The target was the DUF1508 domain-containing protein.

Target sequence: MSGWFELKQYGSGAFRFLLKSRDAQTMLQSDRYPCRDSAEAAIALFRTHCASANHYEKKIAPGGKSYFNLKAGKEVILVSHLYDSEPTRESAIEAIMQAGTSERVELLSV

Starting nanobody, numbered sequentially along the chain: QVQLVESGGGLVQPGRSLRLSCAASGYPLSYLSTAWYRQAPGKQRELVASIFKGGETDYADSVKGRFTISRDNGKNTVYLQMNSLKPEDTAVYYCNVGSGDYWGQGTQVTVSS

Structure prediction before any mutation:
């Protein structure tokens, strides 16, 4: 059972997508996109790249917190939030790799 | 924990300019959207300007033509150039990074005679 995407519109008109686990926990929140079409394109790009571990560029921020970039070739297509530890980041990546191939997208708009 | 440091606020007379900076330590703003919000006393926080990953910008109607958002990737810093300041622009200005939804502590801008 994979998760699903939620496409959320903000009052400014900008969009984000969320990746939700089977248990409805938010695994990932994307950046803002200027319109629905760009957010949907971002979901599609994420879906096609998220299942391969070699697409994840693992990073350590100054101060020692961990994050990752998801890459399509040389392009950074998503930057994660900061994780408290490398093991926490690794666990998140493994979960994202499994859930992020979902074709289920739900629109959460007003 | 991401640290966003706003700076450049102050007390200025109407018609003058200020340039606000938002610097992120160790988190790459070049791949991210960044927005400036402001909150005046007794009012809800409102969006002022956004810059998206691809460089597209958007502005609140009240600041169009006066404010410019920009990004310097070499300095990992986003700017808000505020020209022709009015008393109505008085507020605490906050920087927000879209990825992770991180906020700075804010910088005060006061426009007064």

All structures and binding outcomes here were predicted by a computer model that scores the interface, and none was measured.

## Design 1: L32K and S33R

The first design made neighbouring swaps in the nanobody's CDR1 loop, L32K and S33R. Predicted affinity fell steeply relative to the starting nanobody.

L32 had rested against the target's V79, while S33 had hydrogen bonded to the target's D31 and R32. The model could not place the variant with confidence, so its new contacts were unknown. Lysine may have brought an unwelcome charge to a hydrophobic spot, and arginine may have been too long for the serine's place. The starting nanobody remained the current lead.

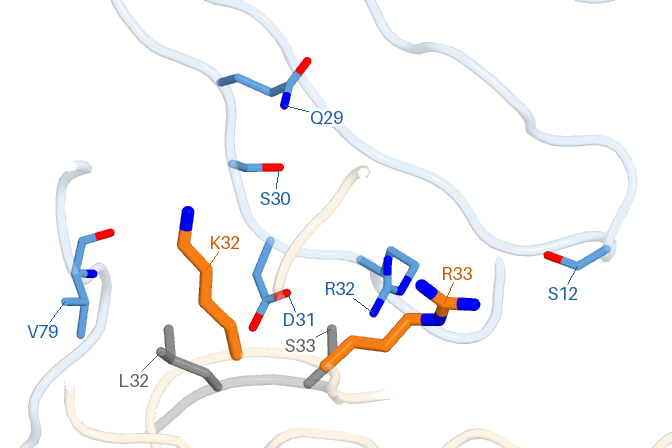
L32K and S33R overlaid on the earlier pose near target D31, R32 and V79, with old side chains in gray, new ones in orange and target residues in blue. Dashes in these pictures mark polar contacts in a single prediction; the discussion ignores those that don't recur across predictions.

## Design 2: L32K and N96W

L32K appeared again, now with N96W in CDR3. This design ranked far worse than the current lead.

N96 had hydrogen bonded to the target's R32 through both backbone and side chain. Tryptophan is much larger and lacks the amide oxygen that can accept a bond from arginine. Again there was no reliable pose to inspect. The shared lysine at position 32 was a suspect, although its partner swap could have done harm each time.

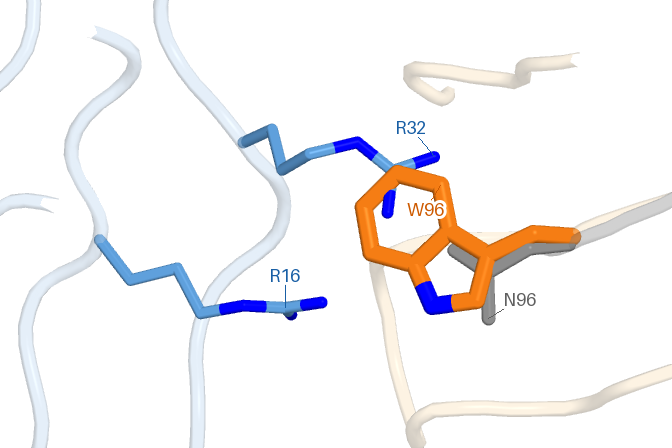
N96W overlaid on the earlier pose, with target R16 and R32.

## Design 3: A35Q and D58Q

Glutamine entered at the end of CDR1 and in CDR2, through A35Q and D58Q. The predicted effect was positive.

A35 had only grazed the target's R32, and D58 had made no lasting contact. Q35 lay against R32, while Q58 reached the target's P34, touching its ring and hydrogen bonding to its backbone. The bonds around R32 also changed: S33 and N96 lost theirs, and the framework residue Y37 gained one.

The longer side chains plausibly bridged gaps that the original residues had left open, though their separate contributions were unknown. Both swaps were carried into the new current lead.

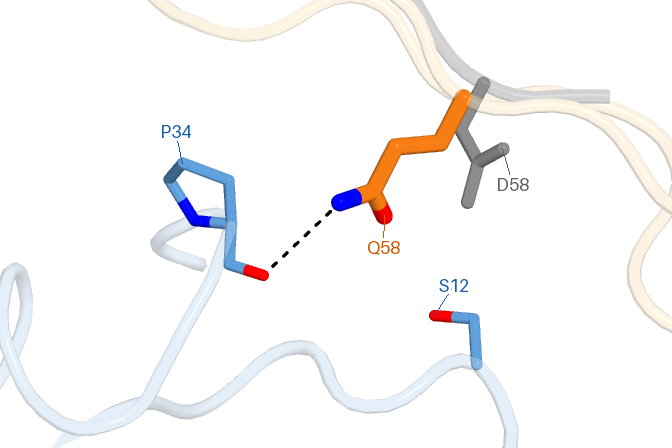
D58Q beside target S12 and P34.

## Design 4: S33T and S99D

The next design combined S33T in CDR1 with S99D in CDR3. By the score it was far inferior to the current lead.

T33 preserved the serine's bonds to the target's D31 and added contact with R32. S99 had touched D31 and hydrogen bonded to both D31 and the backbone of target V79. D99 gave those up, touching the target's Q29 and bonding through its backbone to R16. Elsewhere, binder Y37 and Q58 lost their hydrogen bonds, while other residues gained bonds to R32.

Repulsion between the new aspartate and target D31 was one possible cause. Fresh hydrogen bonds were evidently no guarantee of a better prediction.

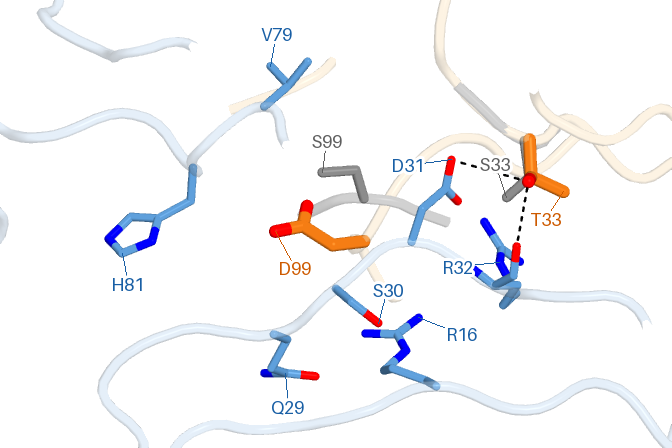
S99D and S33T among target R16, Q29, D31, R32 and V79.

## Design 5: K53F and E56K

Both swaps, K53F and E56K, fell in CDR2. Predicted affinity dropped sharply.

K53 had formed a salt bridge with the target's E75 and a hydrogen bond to the backbone of V76, and a phenylalanine side chain can supply neither. E56 had lain against target P34, so lysine there reversed a charge not far from the target's R32. Either change could have hurt, and the modelled pose was too uncertain to tell them apart.

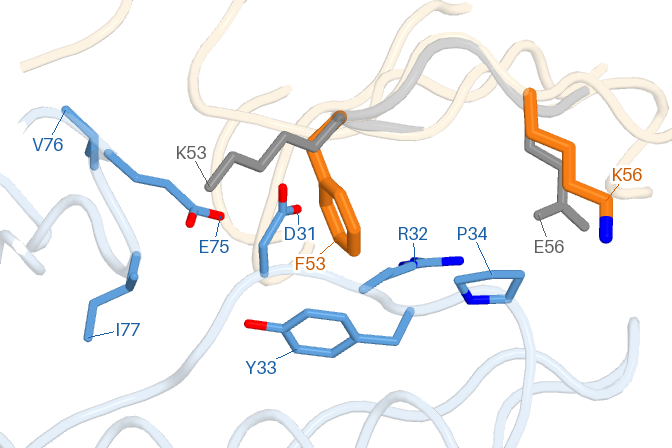
K53F and E56K overlaid on the earlier pose, with target R32, P34, E75 and V76.

## Design 6: Q35G and S99Y

This design paired Q35G in CDR1 with S99Y in CDR3, and it ranked much worse than the current lead.

Glycine gave up nearly all of the glutamine's contact with target R32. Y99 left the target's D31 and spread across Q29, V79, S80 and H81, hydrogen bonding to Q29 and S80. Further along CDR3, D101 lost its salt bridge with target R16, and Y102 lost its bond to the backbone of L82. The large ring may have made its own contacts at the expense of the rest of the loop.

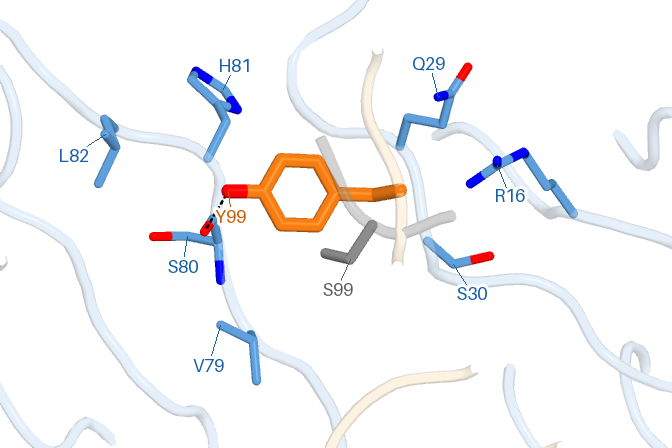
S99Y with target Q29, V79, S80, H81 and L82.

## Design 7: Y27W and F52S

Y27W enlarged an aromatic residue in CDR1, and F52S removed one from CDR2. The predicted effect was strongly negative.

Y27 had sat against the target's V79 and L82 and hydrogen bonded to the backbone of S80. F52 had covered target A14, R32, Y33 and P34. The variant yielded no trustworthy pose, but serine could hardly have filled the space of that ring, and tryptophan lacks the tyrosine's hydroxyl.

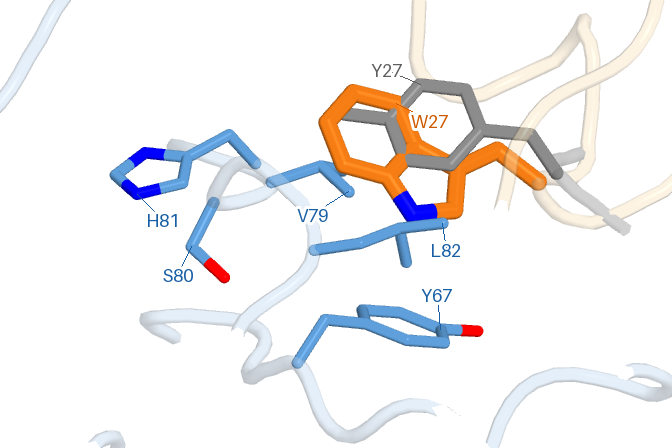
Y27W overlaid on the earlier pose near target Y67, V79, S80 and L82.

## Design 8: F52H and S99P

Here F52H in CDR2 accompanied S99P in CDR3. Predicted affinity rose.

H52 kept a flat ring against the target's R32, Y33 and P34, though it no longer reached A14. P99 lost the serine's hydrogen bonds but nestled among target S30, D31, S80 and H81, with its backbone bonding to R16 and Q29. Binder D101 added a salt bridge with R32 and Y31 gained contact with V79, while S33 and G98 each gave up a hydrogen bond.

Proline is compact and restricts the backbone, so it may have held CDR3 in a shape that suited this surface. The pair went forward together as the current lead.

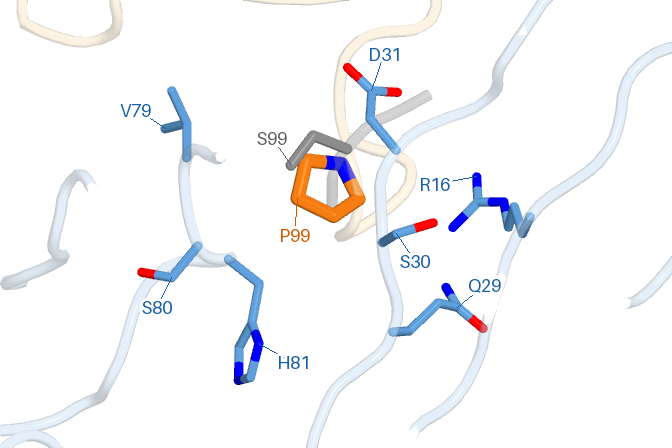
S99P among target R16, Q29, S30, D31, S80 and H81.

## Design 9: L32S and P99Y

With L32S in CDR1 and P99Y in CDR3, the design was far inferior by the score.

The swaps removed the leucine that met target V79 and the proline that fitted between target D31 and H81. The model found no convincing placement for the variant. Serine offers little hydrophobic surface, and tyrosine at position 99 had already been part of a poorly ranked design, so both were plausible culprits.

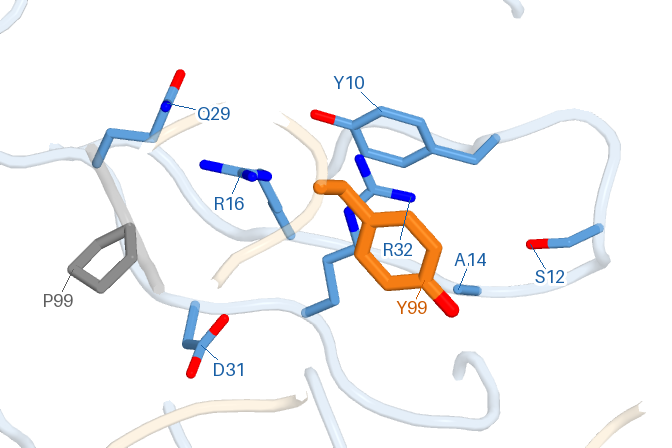
P99Y overlaid on the earlier pose, with target R16, Q29, D31 and R32.

## Design 10: L32G and S33A

L32G and S33A trimmed adjacent side chains in CDR1. Predicted affinity fell a long way.

G32 lost the target's V79 and merely brushed D31. A33 retained the backbone bond to D31 but, lacking a hydroxyl, lost the serine's bond to the backbone of target R32. The changes spread, with binder Y27 leaving target Y67 and L82, and P99 leaving S80. This suggested that these CDR1 side chains also helped to position their neighbours.

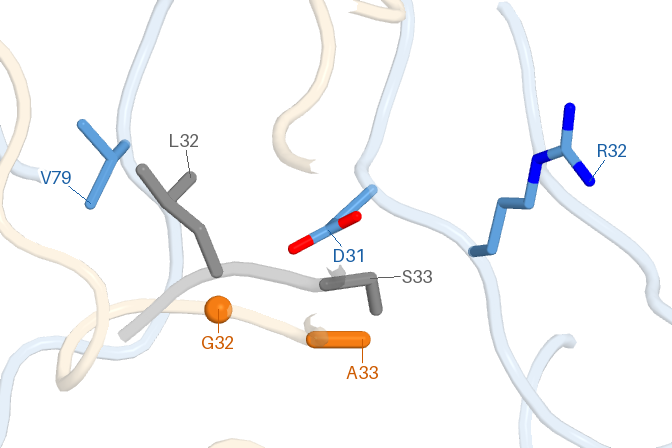
S33A and L32G beside target D31, R32 and V79.

## Design 11: H52F and Y102I

H52F restored the original CDR2 residue, while Y102I changed the end of CDR3. The design ranked better than the current lead.

F52 regained the target's A14 alongside R32, Y33 and P34. I102 only skimmed target L82, which the tyrosine had both touched and hydrogen bonded to. Binder S33 recovered its side-chain bond to D31 and G98 its backbone bond to R16, as S33 and P99 lost other bonds to those same parts of the target.

The fuller phenylalanine contact may have helped, but the contacts showed no benefit from isoleucine. Y102's bond was at least dispensable in this setting. Both swaps were kept in the new current lead.

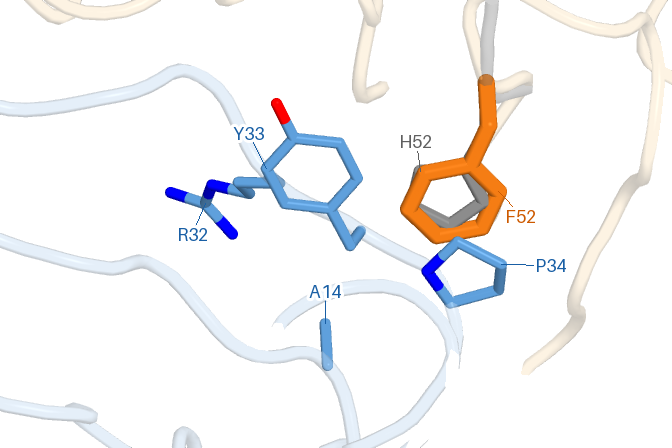
H52F against target A14, R32, Y33 and P34.

## Design 12: F52L and P99H

The CDR2 swap F52L was tested with P99H in CDR3. Their predicted effect was heavily negative.

L52 still touched the target's R32 and P34 but missed A14 and Y33, and nearby Q58 lost its hold on P34. H99 kept the backbone bond to target Q29 and bonded to S80, but traded the proline's contacts with S30, D31 and H81 for one with V79. A branched side chain seemed a poor substitute for a flat ring at position 52, although losing the proline could equally have explained the result.

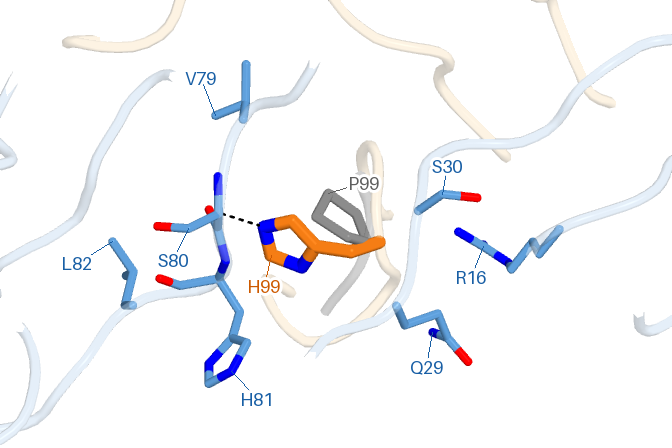
P99H with target Q29, S30, V79, S80 and H81.

## Design 13: L32F and D101V

L32F in CDR1 came with D101V in CDR3. The score placed this design far below the current lead.

D101 had formed salt bridges with the target's R16 and R32, whereas V101 made no sustained contact. F32 still met target V79, but binder Y27 lost its contact with V79 and its bond to S80, and V2 left L82. The missing negative charge was a likely cost, and the larger ring may also have crowded CDR1.

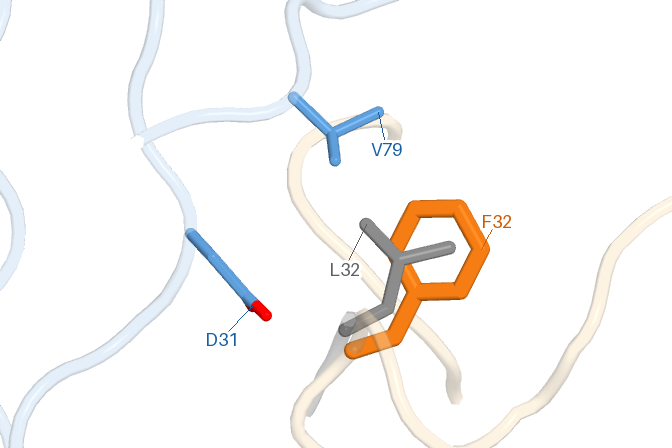
L32F beside target D31 and V79.

## Design 14: Y31M and D101Y

This design joined Y31M in CDR1 to D101Y in CDR3. Predicted affinity again dropped steeply.

M31 kept the target's V76 but lost V79, and binder P28 parted from target Y67. Y101 lay against both target arginines, R16 and R32, and hydrogen bonded to R16, yet it could form no salt bridge. Touching the arginines was apparently no replacement for balancing their charge, though the thinner CDR1 contact may have shared the blame.

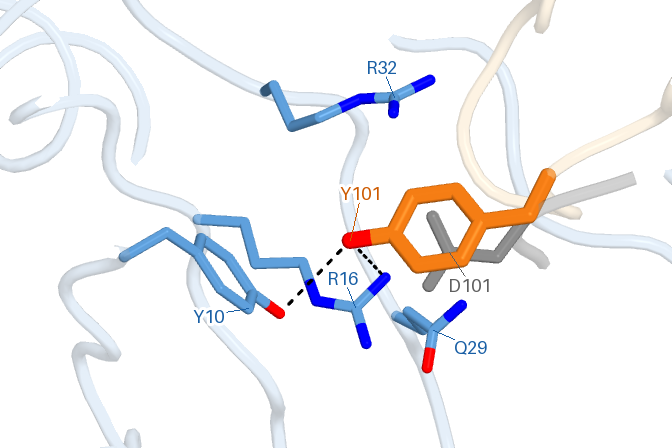
D101Y with target Y10, R16, Q29 and R32.

## Design 15: K53E and D101N

K53E reversed a charge in CDR2, and D101N removed one from CDR3. The design ranked far worse.

In the current lead, K53 donated a hydrogen bond to the backbone of target V76. Glutamate would be unable to do that and might be repelled by the neighbouring E75. Asparagine has nearly the shape of aspartate but cannot form salt bridges with target R16 and R32. With no dependable pose, these explanations rested on chemistry alone.

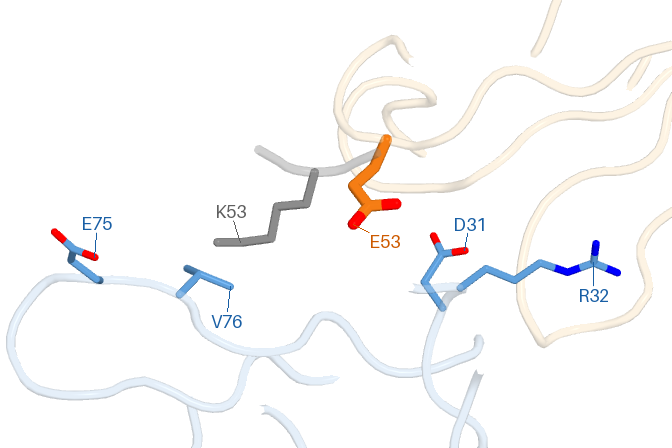
K53E overlaid on the earlier pose near target D31, R32, E75 and V76.

## Design 16: Q58E and P99A

Q58E in CDR2 was combined with P99A in CDR3. The result was much inferior by the score.

E58 lost the glutamine's hydrogen bond to the backbone of target P34 and only grazed the surface, consistent with glutamate lacking an amide donor. A99 touched target D31 and V79, giving up the proline's contacts with Q29, S30, S80 and H81. The whole nanobody shifted, with Q1 moving from target P62 to Y67 and V2 leaving L82. Small chemical changes had apparently been enough to reseat the binder.

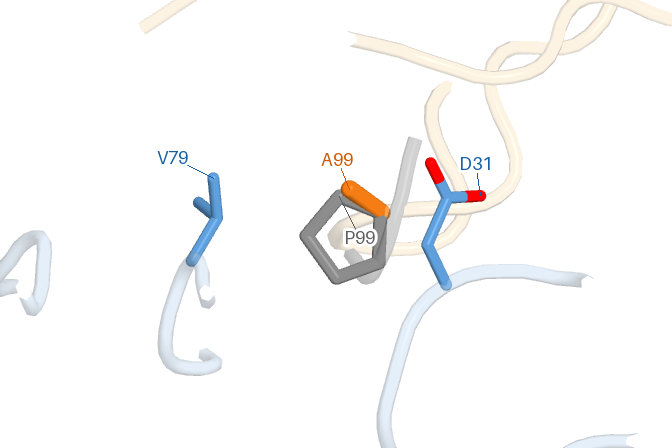
P99A near target D31 and V79, with the earlier binder overlaid on the new pose.

## Design 17: L32N and Q35A

L32N and Q35A both altered CDR1, the latter restoring the starting alanine. The predicted effect was negative.

N32 made only faint contact with the target's D31 and V79, and A35 largely fell short of R32. Binder S33 and N96 regained hydrogen bonds to R32, but D101 lost its salt bridge there. The renewed bonds may have offset some of the lost contact, but the current lead stayed ahead.

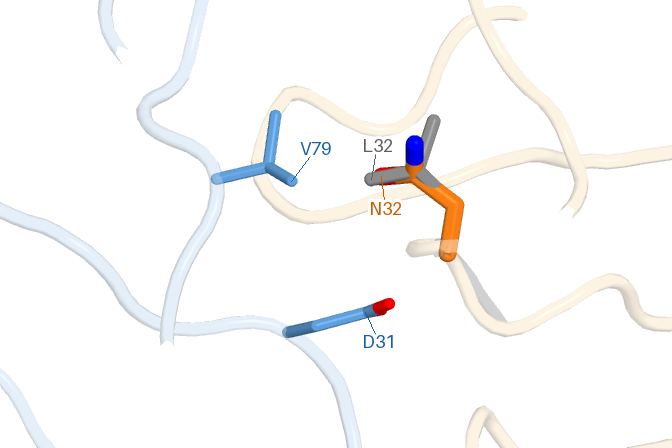
L32N beside target D31 and V79.

## What the predictions favored

The best overall was design 11, which carried A35Q, D58Q, S99P and Y102I. It ranked far better than the starting nanobody, and its interface was predicted with confidence.

Final sequence: QVQLVESGGGLVQPGRSLRLSCAASGYPLSYLSTQWYRQAPGKQRELVASIFKGGETQYADSVKGRFTISRDNGKNTVYLQMNSLKPEDTAVYYCNVGPGDIWGQGTQVTVSS

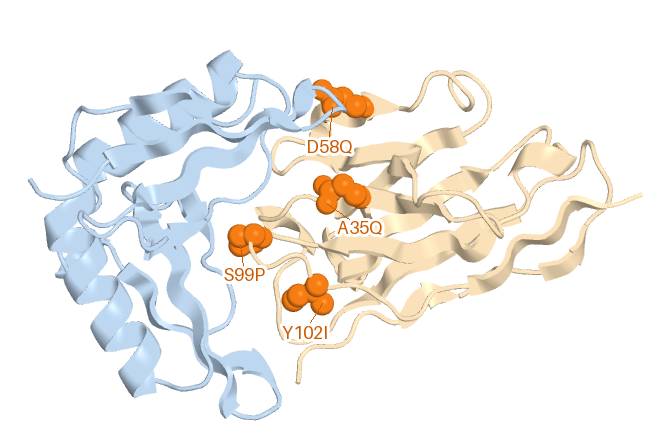
The whole final complex, with the target in pale blue, the binder in pale orange and side chains that differ from the start as orange spheres.

Every design changed two residues, so these preferences were inferred from patterns. On the target's hydrophobic patch of Y67, V76, V79 and L82, the predictions favored keeping binder Y27, Y31 and L32, flanked by V2 and P28. Every design that replaced L32 ranked worse, whether the substitute was charged, polar, tiny or aromatic.

At the target's charged residues, they favored a small hydroxyl-bearing S33 beside D31 and a negative D101 between R16 and R32, with Q35 and Y37 also meeting R32. Around target Y33 and P34, they favored a flat ring at binder position 52 and glutamine at 58. K53 supplied a hydrogen bond donor for the target's V76 backbone.

In CDR3, the predictions favored compact, rigid proline at position 99 and tolerated isoleucine at 102. The changes to avoid were bulky or acidic residues at 99, loss of the charge at 101, loss of the ring at 52, and removal of the donors at 53 and 58.